Antibody variants against a nuclear transport factor 2 family protein

The target was a nuclear transport factor 2 family protein from Methanocorpusculum: MPLSTQTKDQILTLLKKVETCARQGSFAGSEKIIAPDAVLFAPGIEQRGREQFSLKPLVFERSEVKGEGVIAWVSGECTSDGKPGRFSAVLRGTGHAWELVLLHIA

The starting antibody Fv, with its heavy (HC) and light (LC) chains each numbered sequentially, was: VH: EVQLVQSGAEVKKPGSSVKVSCKASGYTFDLYNISWVRQAPGQGLEWMGEINIFLDFAYYAQKFQGRVTITADESTSTAYMELSSLRSEDTAVYYCARTDIKLGYIDYWGQGTLVTVSS VL: NFMLTQPHSVSESPGKTVTISCTRSSGSIGGDSYQWYQQRPGSAPTTVIYRDNERPSGVPDRFSGSIDSSSNSASLTISGLKTEDEADYYCQSFDSSHQVTVFGGGTKLTVL

Structure prediction before any mutation:
Amino acid sequence: MPLSTQTKDQILTLLKKVETCARQGSFAGSEKIIAPDAVLFAPGIEQRGREQFSLKPLVFERSEVKGEGVIAWVSGECTSDGKPGRFSAVLRGTGHAWELVLLHIA
Amino acid sequence: EVQLVQSGAEVKKPGSSVKVSCKASGYTFDLYNISWVRQAPGQGLEWMGEINIFLDFAYYAQKFQGRVTITADESTSTAYMELSSLRSEDTAVYYCARTDIKLGYIDYWGQGTLVTVSS
Amino acid sequence: NFMLTQPHSVSESPGKTVTISCTRSSGSIGGDSYQWYQQRPGSAPTTVIYRDNERPSGVPDRFSGSIDSSSNSASLTISGLKTEDEADYYCQSFDSSHQVTVFGGGTKLTVL
Repeated sequence: MPLSTQTKDQILTLLKKVETCARQGSFAGSEKIIAPDAVLFAPGIEQRGREQFSLKPLVFERSEVKGEGVIAWVSGECTSDGKPGRFSAVLRGTGHAWELVLLHIA
Repeated sequence: EVQLVQSGAEVKKPGSSVKVSCKASGYTFDLYNISWVRQAPGQGLEWMGEINIFLDFAYYAQKFQGRVTITADESTSTAYMELSSLRSEDTAVYYCARTDIKLGYIDYWGQGTLVTVSS
Repeated sequence: NFMLTQPHSVSESPGKTVTISCTRSSGSIGGDSYQWYQQRPGSAPTTVIYRDNERPSGVPDRFSGSIDSSSNSASLTISGLKTEDEADYYCQSFDSSHQVTVFGGGTKLTVL
């Protein structure tokens, strides 16, 4: 089943919360939106587990949300530490909500 | 002790709006969602929508999209449901309910707010 | 969207066991969790089963929940019926594709 507009909007709002966490330099309290076993890839960086997440300031500039069933994937453009880049993300549905399981910043 | 205390009963005219409040206490407000469920006289439970407090994001049953707005104020630990363009069919008891953020089950219910819509 | 269908009413004698069904109209029942709420006349509902078969604190173990994939249904079973069990019972699940909650139509339990 393709994702509804309401579900895509929820995922985009989740990504805005990730931006806030990155800007604040802390992912404390993010257990409701980031999976405990989530993985981050960025240039020179591989972090495994939500507790290890540390991101430079990040803005998701343009995002395309797609999905099927309980899996969503997002791709687009971002600004990371003031530099233009691209990203991809994978999210998992938990039945009622969504959580980030993979973020790759290129 | 978890409590959800709702505002008092209201009598409304068709075409007007109602805003019901739900004051939460006894837990960290943004760790749960708040759902709004109504029940017309003699009828079953009908889910209207809910808000993810942590995300500040509300979502709605298709039937109510465009007429219902669900919001929350973290500083007062209070959720709100506003239903506009009221009709007599909107006469019901409106419940707020604390809802697990991941799986969507309800574990605590407010006492209910009767809204009567009559000409 | 899917619907959840419950019998309109069931009845049984004190001390006996009753089972209330909740049948899902489309999609596999095994993909979502199921909850049960009890509502006594004039009162707000209370949760008696969540996550298919778990009981909140204070709910007696004579309340149990189950899933039957072959009939695509969830069930609430109440053993050792007491007169205070007389209430309306609602099942509930979540439609993850549309991010909406679905309630069953409710079942009136009469304890004779």

All structures and effects on binding were predicted by computer, and none was measured.

The first mutant was HC L31→I + HC Y59→N. In CDR-H1, L31 rested against target K32, while Y59 in CDR-H2 touched target Q6 and hydrogen-bonded to target H96. Under these swaps, predicted binding was worse, so the start remained the running best. HC I31 found no steady contact, and HC N59 reached only target Q6. Asparagine probably covered less surface than the tyrosine ring, though either swap could have caused the decline.

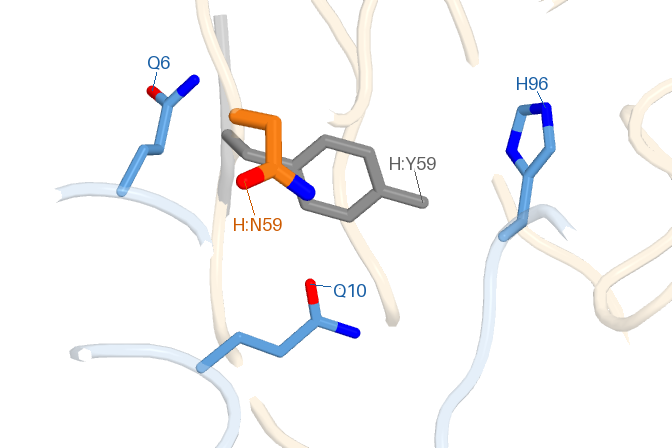
HC Y59→N beside target Q6, Q10 and H96, with the old side chain gray, the new one orange and target residues blue. Dashes in these pictures mark polar contacts in a single prediction; some don't hold up in repeat predictions, and the text doesn't count them.

Next came HC E50→S + HC F54→M, both in CDR-H2. E50 hydrogen-bonded to target H96, and F54 lay against target K17, G29, K32 and I33. For predicted binding, the pair was harmful. HC S50 only grazed target H96, HC M54 touched just target S30 and I33, and HC K102 lost its bonds to target H96 and E99. Serine was probably too short to replace glutamate, and flexible methionine may have been a poor substitute for a flat ring.

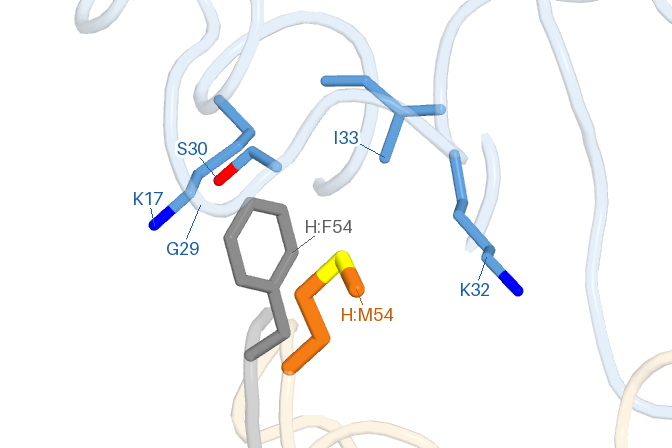
HC F54→M with target K17, G29, S30, K32 and I33.

In HC L55→R + HC T99→A, the CDR-H2 leucine had nestled against target L14, K17 and I33, and the CDR-H3 threonine had brushed target H96. The modelled interaction was far worse than that of the running best. No reliable pose emerged. A positive charge in a largely nonpolar patch beside a lysine was a plausible cause, but the alanine could not be excluded.

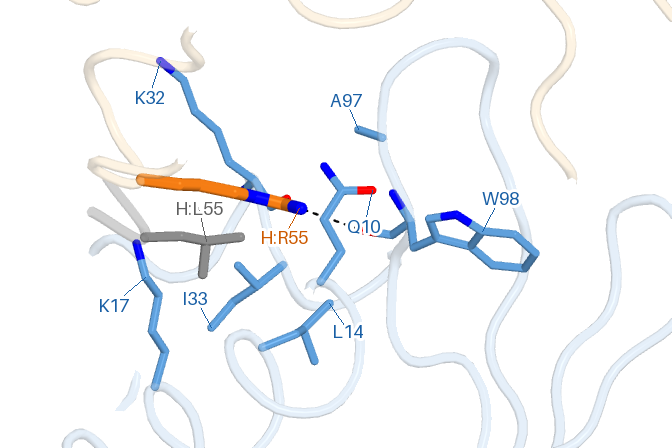
HC L55→R among target residues including L14, K17 and I33.

HC F57→Y + HC L103→I altered a CDR-H2 ring lying along target helix residues D9, Q10 and T13, and a CDR-H3 leucine skimming target T94 and H96. When these swaps went into the binder, predicted affinity fell. HC Y57 hydrogen-bonded to the backbone of target Q6 but left T13, while HC I103 remained peripheral. The added hydroxyl may have drawn the ring out of its seat on the helix.

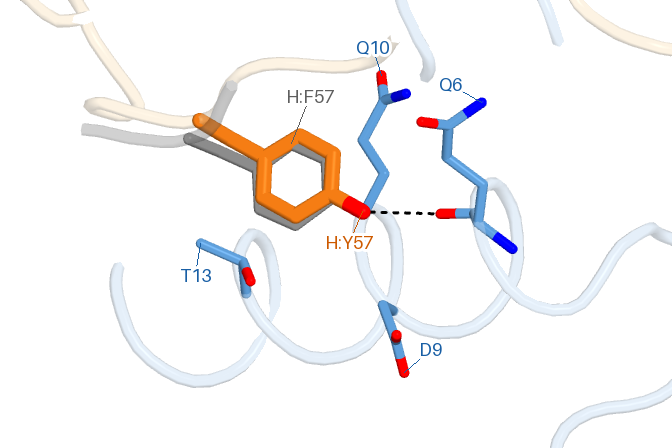
HC F57→Y with target Q6, D9, Q10 and T13.

The next mutant was HC I101→Q + LC T101→H. The CDR-H3 isoleucine touched target K32 and bonded through its backbone to target H96, which the CDR-L3 threonine scarcely reached. Under this pair, computed binding was essentially unaffected, and neither swap was kept. HC Q101 preserved the backbone bond and added a hydrogen bond to target K32, while HC K102 lost its salt bridge to target E99. LC H101 stayed marginal. The gains and losses may have cancelled.

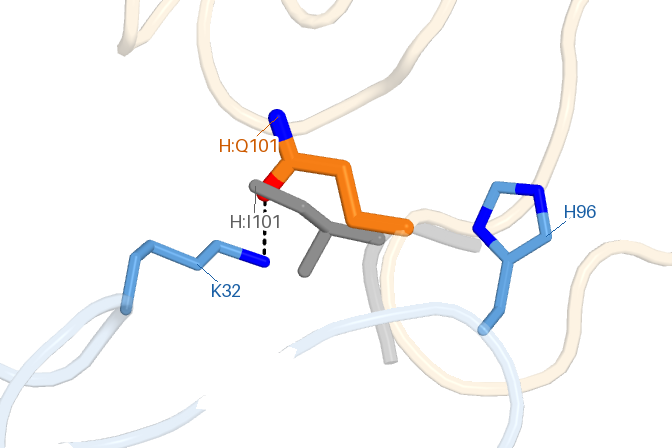
HC I101→Q with target K32 and H96.

HC L55→Y + HC I101→D replaced the leucine against target L14, K17 and I33 and the isoleucine beside target K32. For predicted binding, the combination was very harmful. The antibody could not be placed with confidence, so no contacts explained the result. Tyrosine may have been too bulky, or aspartate may have been costly to shield from water.

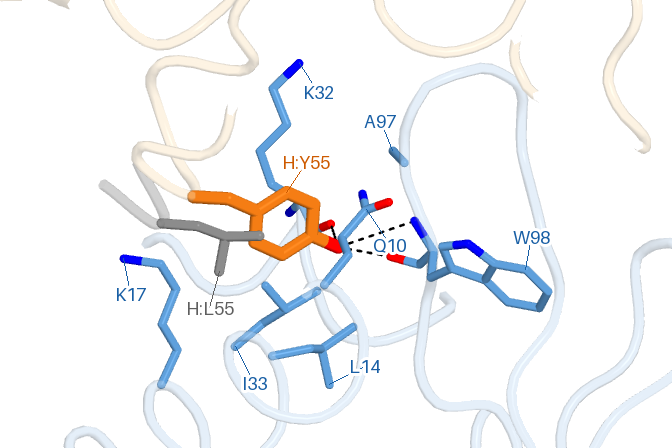
HC L55→Y among target residues including L14, K17 and I33.

HC D100→Y + HC G104→H changed two CDR-H3 residues that had only glancing contact with target H96. The computed interaction was much poorer than that of the running best, and no dependable pose was found. Both swaps added bulk and could have distorted the loop, particularly as glycine permits backbone shapes that other residues resist.

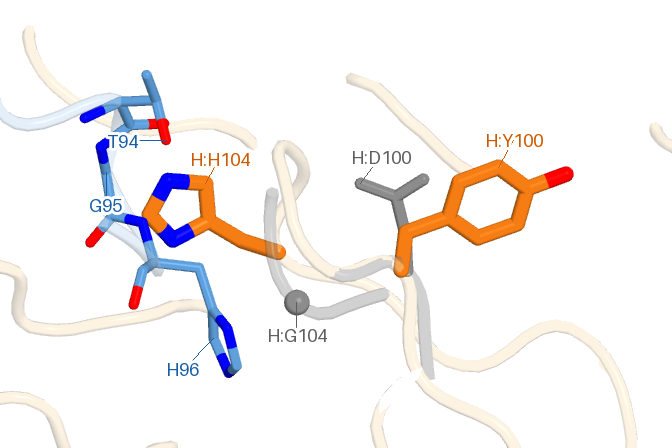
HC D100→Y + HC G104→H laid onto the earlier design's pose, with target T94, G95 and H96.

HC G104→R + LC T101→N likewise involved two residues at the fringe of target H96. When they were swapped, predicted affinity dropped steeply, again without a trustworthy pose. Both mutants with a large side chain at HC 104 had now fared badly, suggesting a need for glycine's small size or flexibility, although neither tested that position alone.

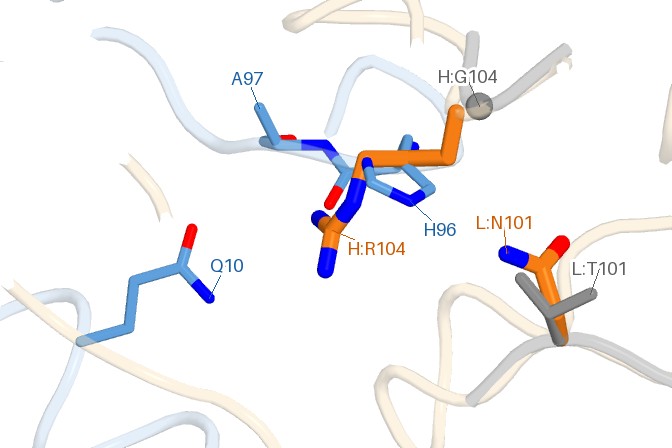
HC G104→R + LC T101→N laid onto the earlier design's pose, with target Q10, H96 and A97.

HC F57→L + HC L103→S shrank the ring on target D9, Q10 and T13 and the leucine near target T94 and H96. Under these swaps, modelled binding was worse. HC L57 no longer reached target T13, HC S103 made no lasting contact, and HC Y59 shifted from target Q6 and H96 to Q10. As with tyrosine at HC 57, reduced coverage of target T13 may have contributed.

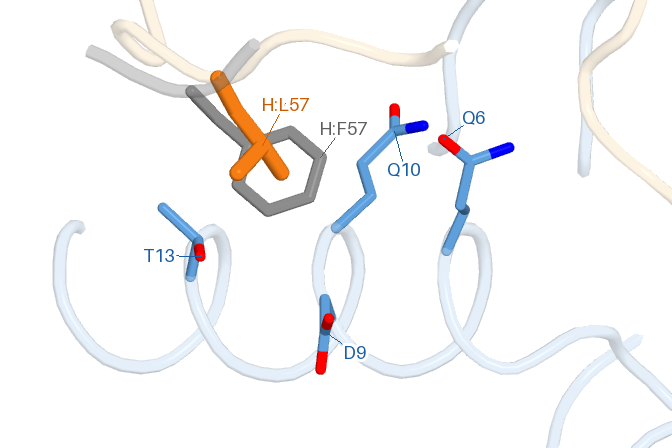
HC F57→L with target Q6, D9, Q10 and T13.

HC L55→I + HC L103→Y exchanged the leucine on target L14, K17 and I33 and the one bordering target T94 and H96. For predicted binding, this was largely inconsequential, and the start was still the running best. HC I55 settled against target T13, while HC Y103 merely brushed target H96. Position 55 apparently tolerated a nonpolar side chain of leucine's size, and position 103 seemed to have room to spare.

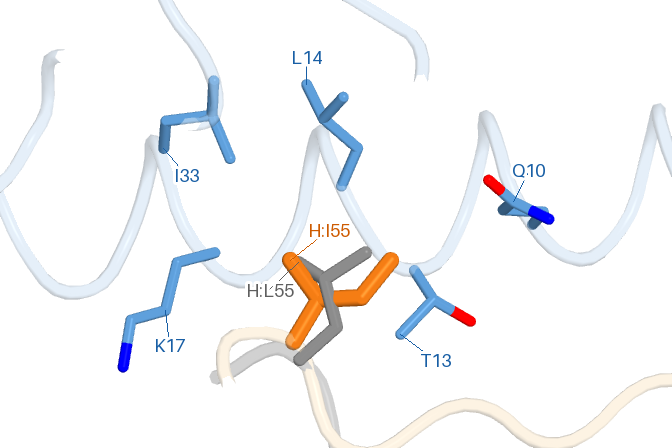
HC L55→I with target Q10, T13, L14, K17 and I33.

In HC F57→Q + LC Q99→S, the phenylalanine had covered target D9, Q10 and T13, and the CDR-L3 glutamine had touched target T7 and hydrogen-bonded to Q10. When both swaps were made, predicted affinity rose, and this mutant became the running best. HC Q57 hydrogen-bonded to target T13 and the backbone of D9. LC S99 kept the bond to target Q10, added bonds to T7 and pressed against Q6. Elsewhere, HC N33 gained a bond to the backbone of target H96, while HC Y59 traded target Q6 and H96 for Q10. The small serine may have let its loop approach the polar helix more closely, but the two effects were not separated.

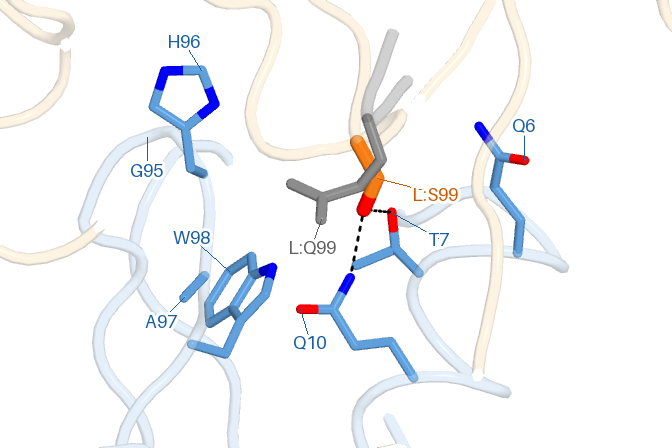
LC Q99→S among target residues including Q6, T7 and Q10.

On that background, HC N33→H + HC Y59→N replaced the CDR-H1 asparagine bonded to target H96 and the tyrosine now resting on target Q10. Under this pair, predicted binding was worse. HC H33 touched target H96 without the hydrogen bond, HC N59 moved to target Q6, and HC Q57 lost its bond to target D9. Asparagine at HC 59 had accompanied a decline twice, hinting that the ring mattered even when it made no bond to the target histidine.

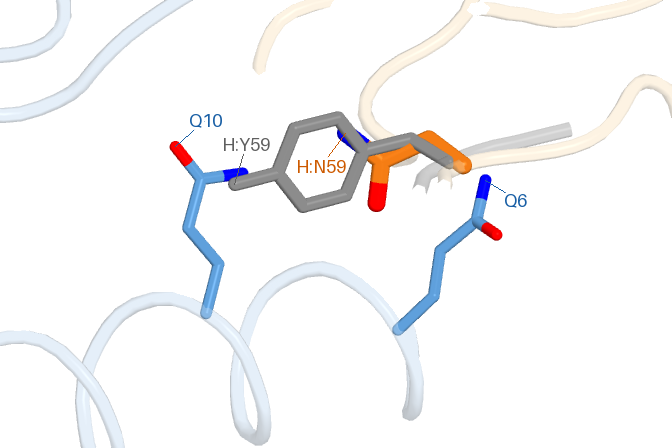
HC Y59→N with target Q6 and Q10.

HC T99→V + LC F94→V changed a CDR-H3 threonine that now sat against target H96 and a CDR-L3 ring against target G95 and H96. The predicted interaction was better than that of the running best, and both swaps were carried forward. The valines touched the same residues as their predecessors, so the contacts did not explain the gain. Compact nonpolar side chains may simply have fitted this target loop more comfortably.

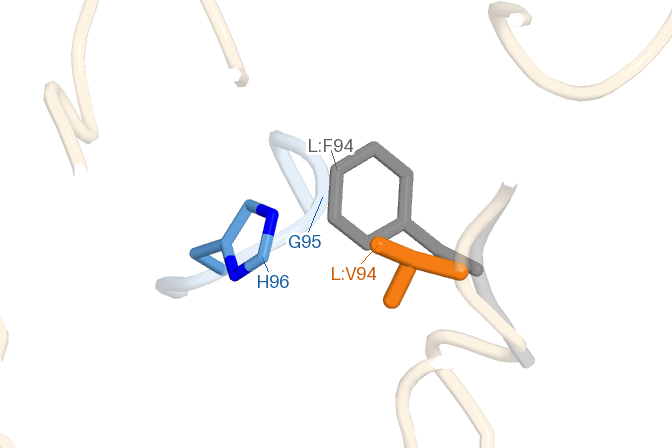
LC F94→V with target G95 and H96.

Next was HC Q57→F + LC S96→F. The glutamine hydrogen-bonded to target D9 and T13, and the CDR-L3 serine lightly touched target T7, G69, V70, G95 and W98. When both phenylalanines went in, predicted affinity roughly held, and the running best was unchanged. HC F57 lay along target D9, Q10 and T13, while LC F96 spread over target V70, G93 through H96, and W98. However, LC V94 lost target G95 and LC S97 lost target L3, so the new packing perhaps came at its neighbors' expense.

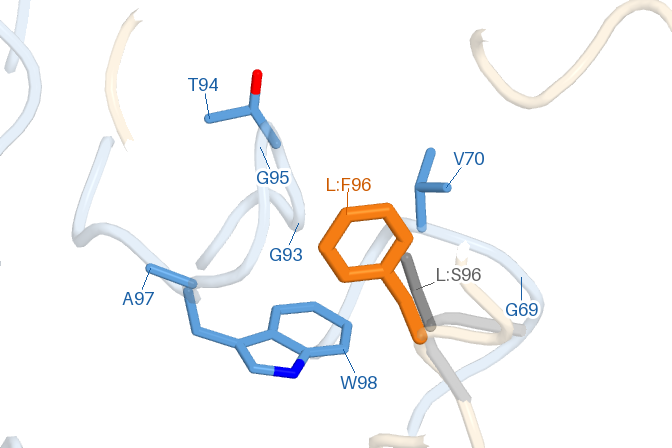
LC S96→F among target residues including V70, G93, T94, G95 and W98.

HC L31→S + HC Q57→F removed the leucine against target K32 and the glutamine bonded to target D9 and T13. Under these swaps, computed binding was better, making this the running best. HC S31 hardly touched target K32, and HC F57 again covered target D9, Q10 and T13. No added contact accounted for the gain. A small polar residue may have suited the edge of the interface, or the ring may have served the helix better than glutamine's hydrogen bonds.

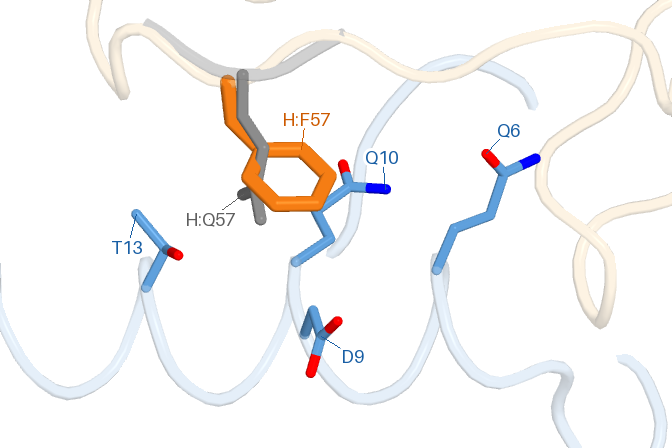
HC Q57→F with target Q6, D9, Q10 and T13.

HC S31→D + LC S96→I replaced two loosely engaged serines, one near target K32 and the other near target G95 and W98. For predicted binding, the pair made little difference, and it was not kept. HC D31 formed a salt bridge with target K32 but also approached the negative target E31, so repulsion may have offset attraction. LC I96 lay against target G93, G95 and W98, where extra packing again brought no evident benefit.

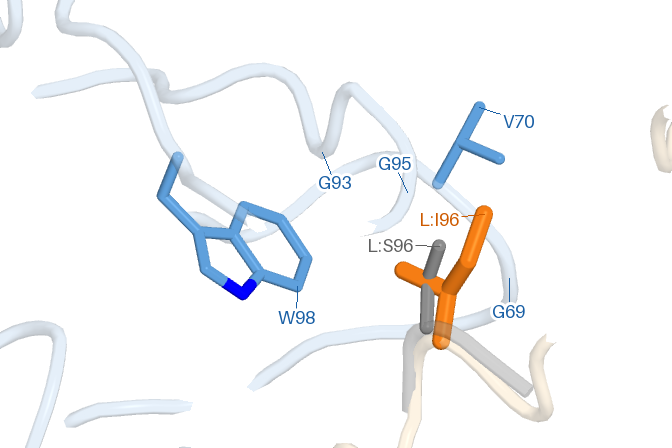
LC S96→I with target G69, V70, G93, G95 and W98.

In HC D30→Q + HC E50→N, the CDR-H1 aspartate had grazed target K32, and the glutamate had hydrogen-bonded to target H96. The modelled interaction was worse than that of the running best. HC Q30 remained marginal, and HC N50 lost the hydrogen bond. The backbone of HC G104 gained a bond to target H96, while that of HC F54 lost one to target K17. Like serine, asparagine at HC 50 probably lacked the reach or charge to hold the histidine.

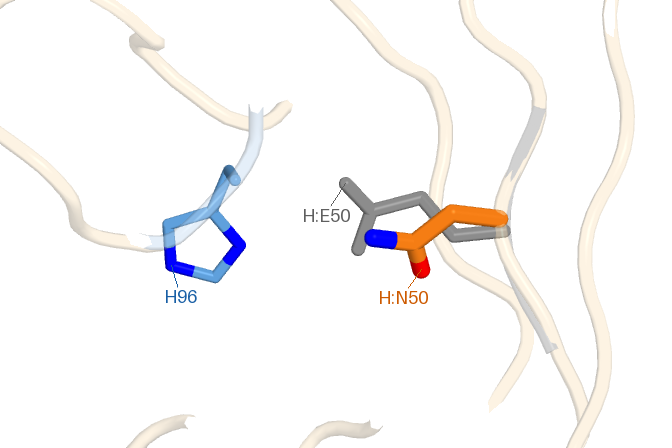
HC E50→N with target H96.

The overall best design carried HC L31→S + HC T99→V + LC F94→V + LC Q99→S, with HC 57 back at its original phenylalanine. It was predicted to bind far better than the start, through a confidently modelled interface.

Its sequence was: VH: EVQLVQSGAEVKKPGSSVKVSCKASGYTFDSYNISWVRQAPGQGLEWMGEINIFLDFAYYAQKFQGRVTITADESTSTAYMELSSLRSEDTAVYYCARVDIKLGYIDYWGQGTLVTVSS VL: NFMLTQPHSVSESPGKTVTISCTRSSGSIGGDSYQWYQQRPGSAPTTVIYRDNERPSGVPDRFSGSIDSSSNSASLTISGLKTEDEADYYCQSVDSSHSVTVFGGGTKLTVL

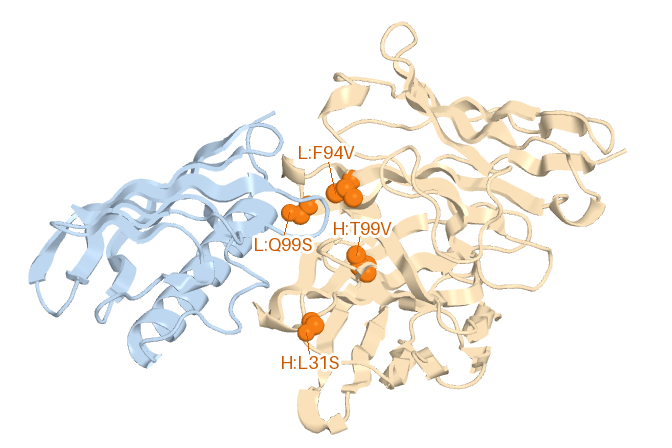
The final complex, with the target pale blue, the binder pale orange and side chains that differ from the start as orange spheres.

Taken together, the predictions favored a binder that held both the target loop around H96 and the target helix from Q6 to K17. Because swaps came in pairs, the preference at each position remained an inference. Target H96 was best served by hydrogen bonds from glutamate at HC 50, asparagine at HC 33 and tyrosine at HC 59, with compact valines alongside at HC 99 and LC 94. The helix and nearby target K32 and I33 favored nonpolar cover from phenylalanines at HC 54 and HC 57 and a leucine-sized side chain at HC 55. The polar end of the helix suited a small hydrogen-bonding serine at LC 99, supported by backbone bonds from LC S97, LC H98 and HC Y60.

The predictions argued against shortening HC E50 or HC Y59, placing charge or bulk at HC 55, and putting a large residue in place of HC G104. Serine sufficed at HC 31 and LC 96, where mutants with an added salt bridge or broader packing showed no clear gain in predicted binding.